Editing a minibinder against DAD4

The target is DASH complex subunit DAD4 from Spathaspora, or possibly one domain of it.

Target sequence: MDDPFEKEQNLLRARIISRMETLNESMATMNKNLQEINRKNLEIENVTRMWSNYMRYSDQFSKVNETPSGQTRAREQEEQ

Starting minibinder: MVKKLKELIKEKVKEFLEENRELVKDYIEKKAELMKLLGFSDEAIAKFKNKVLSESERLMSRVRNGGFDFVTEDLDELEELES

Predicted structure:
Amino acid sequence: MDDPFEKEQNLLRARIISRMETLNESMATMNKNLQEINRKNLEIENVTRMWSNYMRYSDQFSKVNETPSGQTRAREQEEQ
Amino acid sequence: MVKKLKELIKEKVKEFLEENRELVKDYIEKKAELMKLLGFSDEAIAKFKNKVLSESERLMSRVRNGGFDFVTEDLDELEELES
């Protein structure tokens, strides 16, 4: 039966399914970005811990070398 | 049925976008703090923040404007045809 109303509804349902697929793909792309951000956050935590340990070690040596005149090396760590 | 589907999609997209905002905010804060410790300039830190925010907004815009809005419009139309 070629009901024009039923044809219109079926075309709309097909378009909705197609557009839901597009929405799902864009959400999947965003989910990959979120996973990468989570990985980077874990890496930042590790680097921050290593840097804090290094600074504690460096401060120990700086105190031995008379700190007031020895604070000229702060700019060498801009590489990250 | 259509109304329930529309509500479910709205909830899922809303939660997903909010999760993205929270993770991006946390990443920016943590990396900016690390950049300060490493001696990066305020200009370099601002450039980093803008790059991440711009990419995040691009992805959220694709979800919202490129998908969710179209699906919602079609579901509203279908709901009217069924009522």

All structures here are computed rather than measured, as is every verdict on whether an edit strengthens, weakens or maintains binding.

The first candidate, N20Y+D26E written by position as N20->Y + D26->E, is predicted to improve binding and becomes the parent. In the binder's first helix, N20 rests against the target's M30 and L34. Tyrosine keeps those contacts and also reaches the target's N33 with a hydrogen bond. Meanwhile, the binder's D26 had a hydrogen bond to target N41, which the longer glutamate only grazes. The tyrosine looks like the more plausible source of the gain, but the edits arrive together.

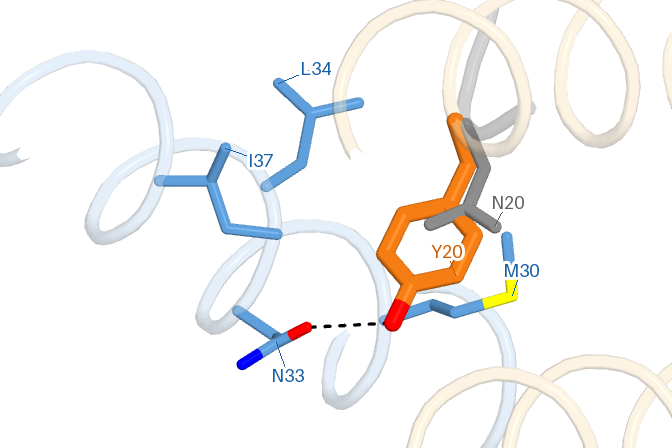
N20->Y beside the target's M30, N33, L34 and I37, with the old side chain in gray, the new one in orange and target residues in blue. Here and below, any dashes link polar atoms that lie close in one sampled model; the text counts only contacts that most of the models share.

With Y20->N + T72->D, computed binding goes down sharply. Asparagine still touches the target's M30 and L34 but gives up N33. Position 72, in the binder's second helix, has no lasting target contact as either residue. Losing the tyrosine is the visible explanation, though the new charge could matter indirectly.

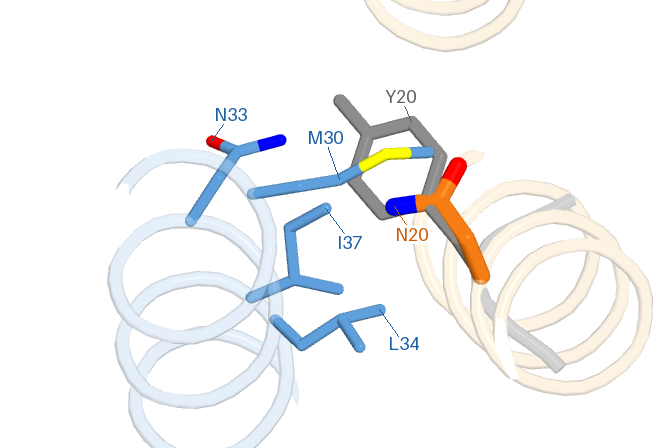
Y20->N with target residues M30, N33, L34 and I37.

V13->F + V63->Y ranks far worse than the parent. The binder's V13 lies at the fringe of target L23 and M27, and its V63 sits against target S26 and M27. The edited binder cannot be placed reliably, so there are no new contacts to read. Two aromatic rings may simply be too much for the space around M27.

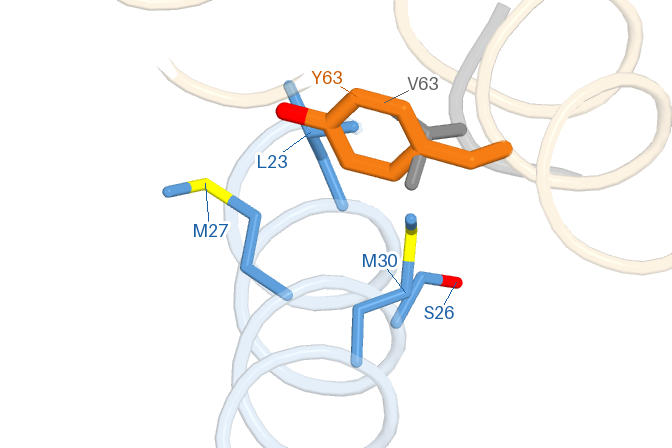
V63->Y near the target's L23, S26, M27 and M30.

L23->F + E82->R is predicted to be harmful. Phenylalanine at binder position 23 meets the same target residues as leucine, L34 and N38, so its bulk finds no new partner. At the end of the second helix, E82 had a salt bridge to target R13, while arginine carries the same charge as R13 and only brushes target Q9. Either edit could be responsible.

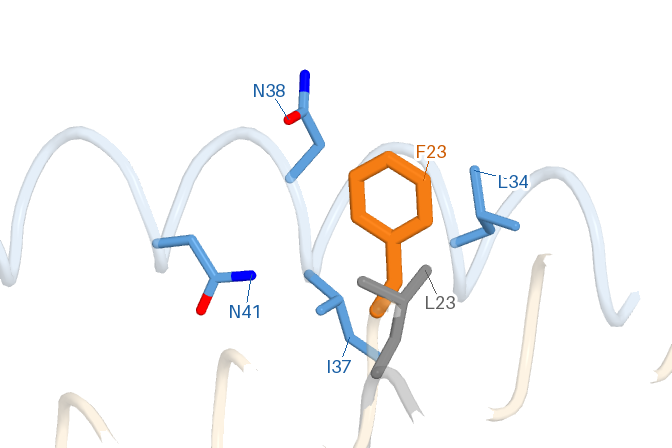
L23->F alongside the target's L34, I37, N38 and N41.

L23->A on its own ranks better and is carried forward. Where leucine leaned on the target's L34 and N38, alanine makes only glancing contact with them and with I37 and N41. Elsewhere, the binder's V13 now settles against target M27. A small residue that favors helices may let the two chains fit together more comfortably, even as it gives up contact of its own.

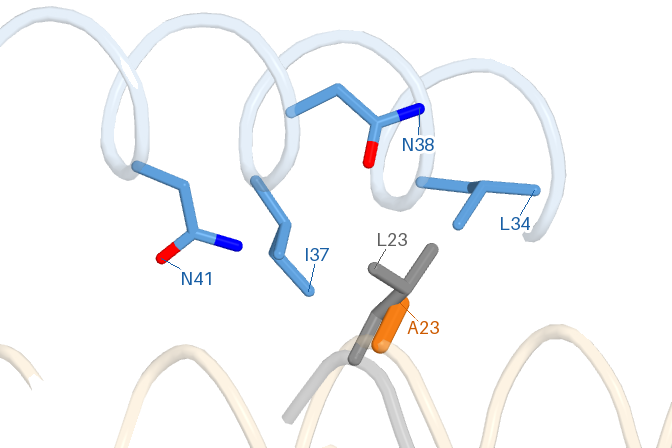
L23->A alongside the target's L34, I37, N38 and N41.

K30->L + L38->E leaves computed binding about the same, and the parent stays. The binder's K30 touches target N41 and forms a salt bridge with E45. Leucine loses the charge pair but lies along N41, I44 and E45, which may compensate. Glutamate at binder position 38 still contacts target W51, as leucine did.

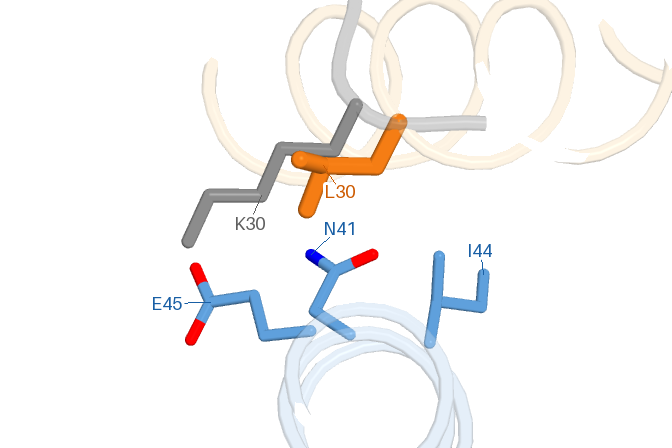
K30->L facing the target's N41, I44 and E45.

R62->W + F70->T is predicted to be harmless, with no gain to keep. In the second helix, tryptophan extends the arginine's contact with target S26 to E25 and T29, while threonine takes over the phenylalanine's contact with target R19. Either both positions are forgiving, or the effects of adding one ring and removing another cancel.

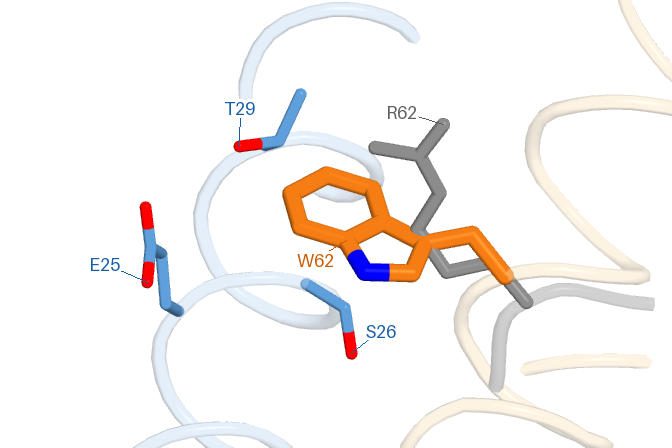
R62->W next to the target's E25, S26 and T29.

Y27->F ranks level with the parent and is not kept. Either ring at this first-helix position lies against the target's I37, K40 and I44, and the phenylalanine model adds a backbone hydrogen bond involving target N41. The hydroxyl seems dispensable here, since the ring alone covers the same largely nonpolar surface.

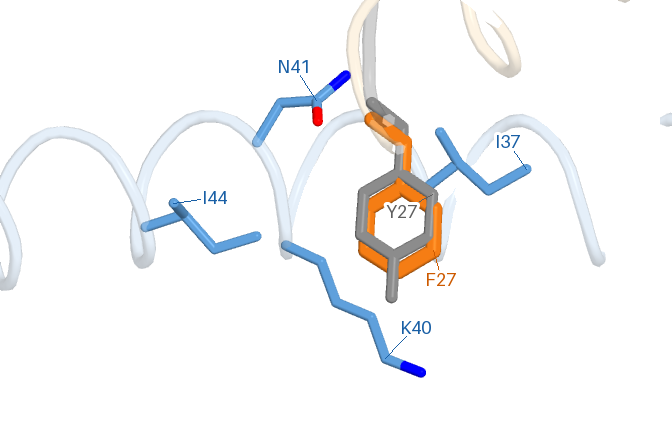
Y27->F among the target's I37, K40, N41 and I44.

F16->W + K30->N is predicted to impair binding severely. Tryptophan touches the same target residues as the binder's F16: M27, M30 and N31. The short asparagine loses the salt bridge to target E45 and hardly reaches N41 or I44. The binder's Y20, E26 and M60 lose contacts too. The larger ring may push the chains apart, and asparagine lacks the packing that leucine offered at position 30, but the blame cannot be divided.

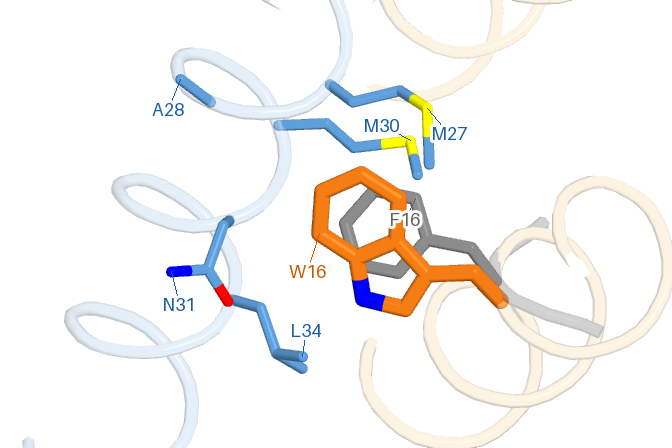
F16->W beside the target's M27, A28, M30, N31 and L34.

After Y20->F, computed binding goes down. The ring still lies across the target's M30, N33, L34 and I37, but without a hydroxyl it cannot hydrogen bond to N33. The binder's Y27, L59 and V63 each lose some contact as well. This single edit isolates the hydroxyl, which appears to help at position 20, perhaps by settling the ring and its surroundings.

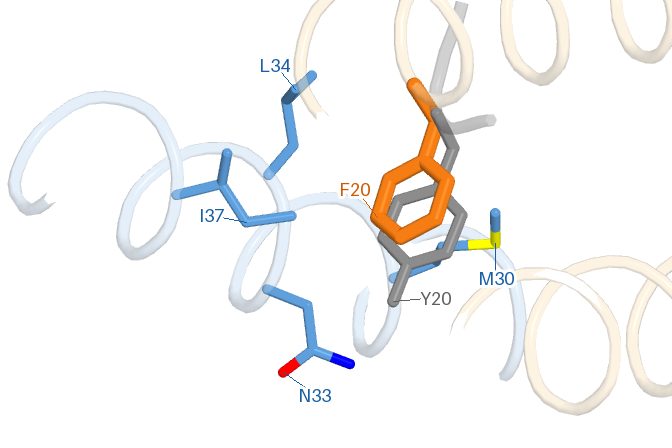
Y20->F with target residues M30, N33, L34 and I37.

I9->L + F16->Q is predicted to be helpful, and this candidate becomes the parent. Near the start of the first helix, I9 touches target M20, whereas leucine turns to target L23. Glutamine keeps the phenylalanine's contact with target M27 but lets go of M30 and N31, and the binder's M60 also leaves target M30. These contacts do not explain the gain. Relief of crowding at position 16 is possible, as is a better fit at position 9.

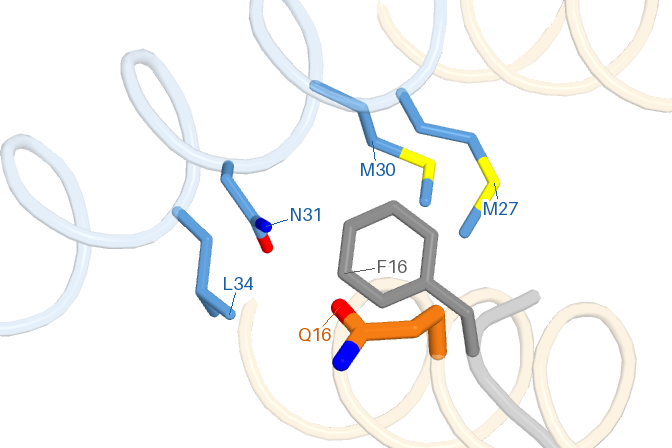
F16->Q near the target's M27, M30, N31 and L34.

V13->W + L81->Y ranks worse. The binder's V13 sits against target M27, which tryptophan, for all its size, only skims. At the end of the second helix, L81 contacts target Q9 and shares a backbone hydrogen bond with it. Tyrosine trades that bond for one to target E8 and spreads over E8, Q9 and L12. A poor fit at position 13 would agree with the earlier phenylalanine result, although neither ring was tried alone.

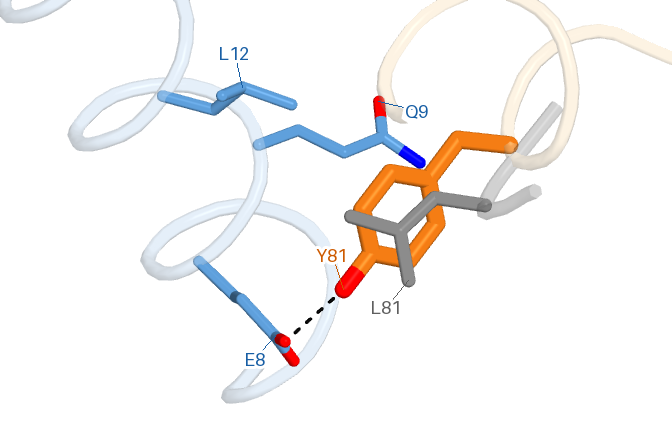
L81->Y by the target's E8, Q9 and L12.

L59->E + E82->L makes no real difference to predicted binding, so the parent stands. The binder's L59 touches target N33. Glutamate hydrogen bonds to N33 and to the backbone of target M30, which it also lies against, while the binder's Y20 loses its hold on N33. One partner for N33 may just be replacing another. Leucine at position 82 gives up the salt bridge to target R13, so that pair seems not to be essential in this setting.

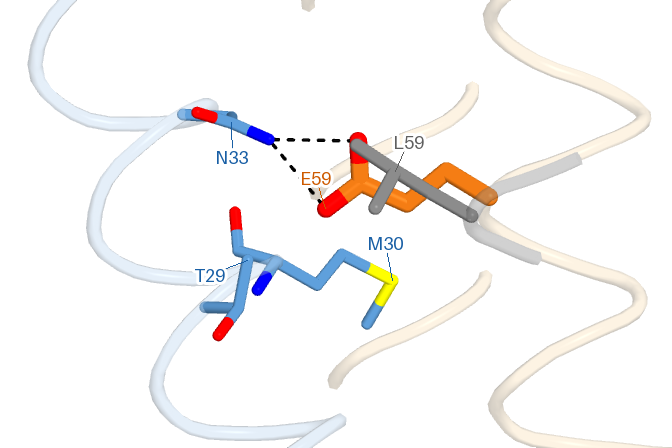
L59->E close to the target's T29, M30 and N33.

Q16->L + R62->E also ranks about even and is left behind. Leucine adds target M30 to the glutamine's contact with M27, and the binder's M60 regains M30, but Y20 loses its hydrogen bond to target N33. Glutamate at position 62 retains just a trace of the arginine's contact with target S26. Position 16 appears to accept a medium-sized side chain whether it is polar or not.

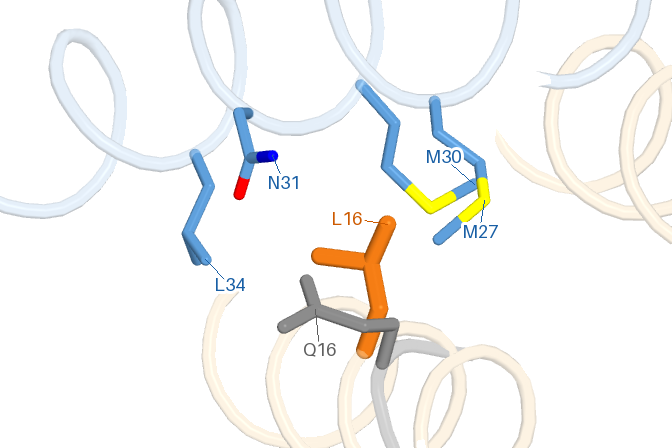
Q16->L near the target's M27, M30, N31 and L34.

With E26->K + L38->M, computed binding holds steady and the parent is unchanged. The binder's E26 rests on target N41, which lysine scarcely reaches. Methionine contacts target W51 just as leucine does. The charge at position 26 seems to matter little, which makes sense beside an uncharged partner.

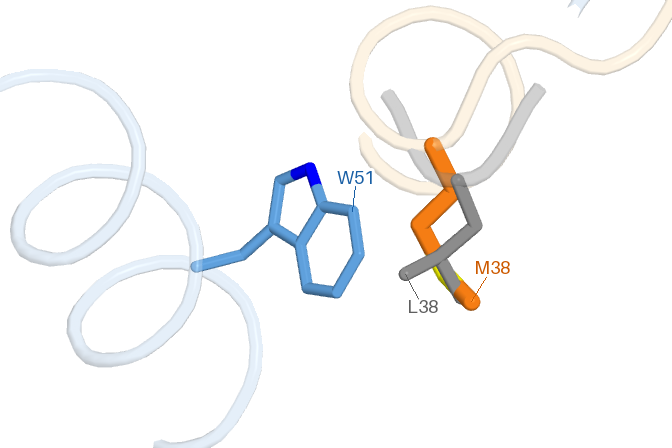
L38->M against the target's W51.

F70->K is predicted to be harmless, and is not adopted. Lysine contacts target R19 as phenylalanine did, despite the like charge, perhaps through its hydrocarbon stem. Elsewhere the binder's Q16 gains a hydrogen bond to the backbone of target M27, Q16 and M60 pick up target M30, and Y20 parts from target N33. Position 70 evidently does not need a ring, and the Y20 hydrogen bond can be lost without a net penalty when other contacts form.

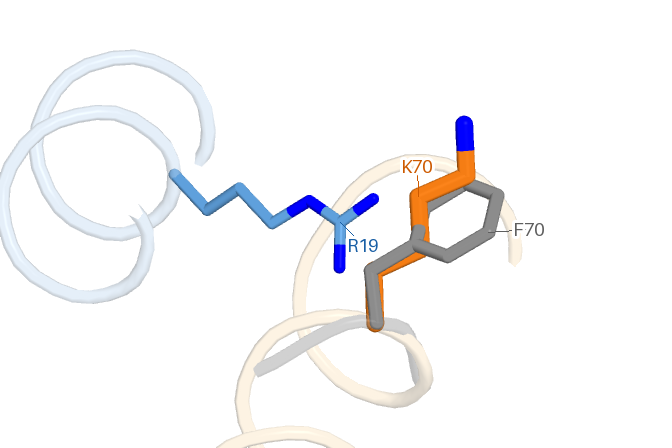
F70->K next to the target's R19.

G67->P is predicted to impair binding. Glycine, in the binder's second helix, makes only faint contact with target L23. Proline presses against target T22 and L23, but the binder's V63 loses target M30. Proline restricts the backbone and cannot donate a helical hydrogen bond, so local distortion probably outweighs the added contact.

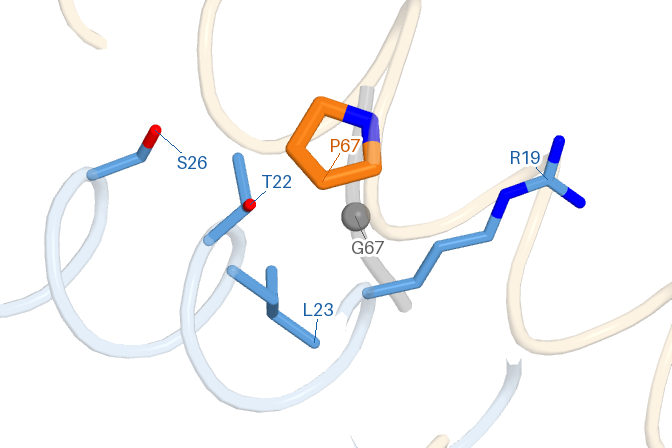
G67->P near the target's R19, T22, L23 and S26.

The best design overall is the parent produced by I9->L + F16->Q. It also carries N20->Y, D26->E and L23->A, ranks far better than the starting minibinder, and has a confidently predicted interface.

Final sequence: MVKKLKELLKEKVKEQLEEYREAVKEYIEKKAELMKLLGFSDEAIAKFKNKVLSESERLMSRVRNGGFDFVTEDLDELEELES

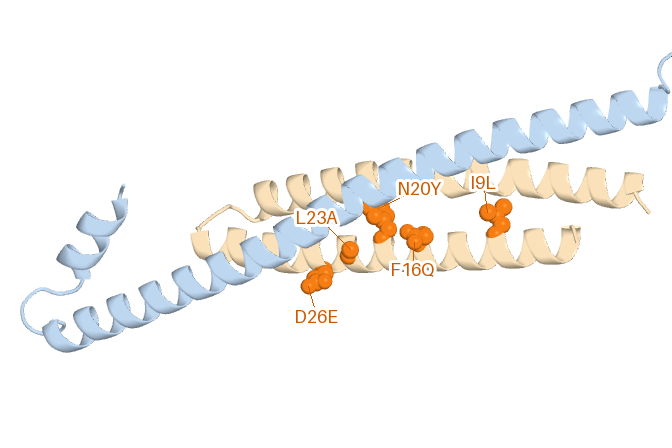
The final complex, with the target in pale blue, the binder in pale orange and side chains that differ from the start as orange spheres.

On this target, the predictions favor a binder that follows a long helical face with well-fitted side chains. In the middle, they prefer tyrosine at binder position 20, covering target M30, L34 and I37 with its hydroxyl near N33, and a small alanine at position 23. Around target L23 and M27, the favored set is the binder's L9, V13, V63 and a medium-sized residue at 16. Either tyrosine or phenylalanine serves at position 27, against target I37, K40 and I44.

Toward one end, the binder's L34 covers target I44, V47 and T48, and L37 and L38 meet W51. Toward the other, its V71, L75 and L78 cover the stretch from target L12 to M20, while D74 and E77 pair with target R15 and D74 also with R19. Of these, only position 38 was varied, so the rest are modelled contacts rather than tested requirements. Binder positions 26, 38, 62 and 70 look tolerant, and the salt bridges from 30 and 82 can be traded away in some combinations.

The predictions argue against removing the hydroxyl at position 20 and against proline at 67. They also caution against aromatic rings at 13, 23 and 63 and tryptophan at 16, although each of those was tried only alongside another edit.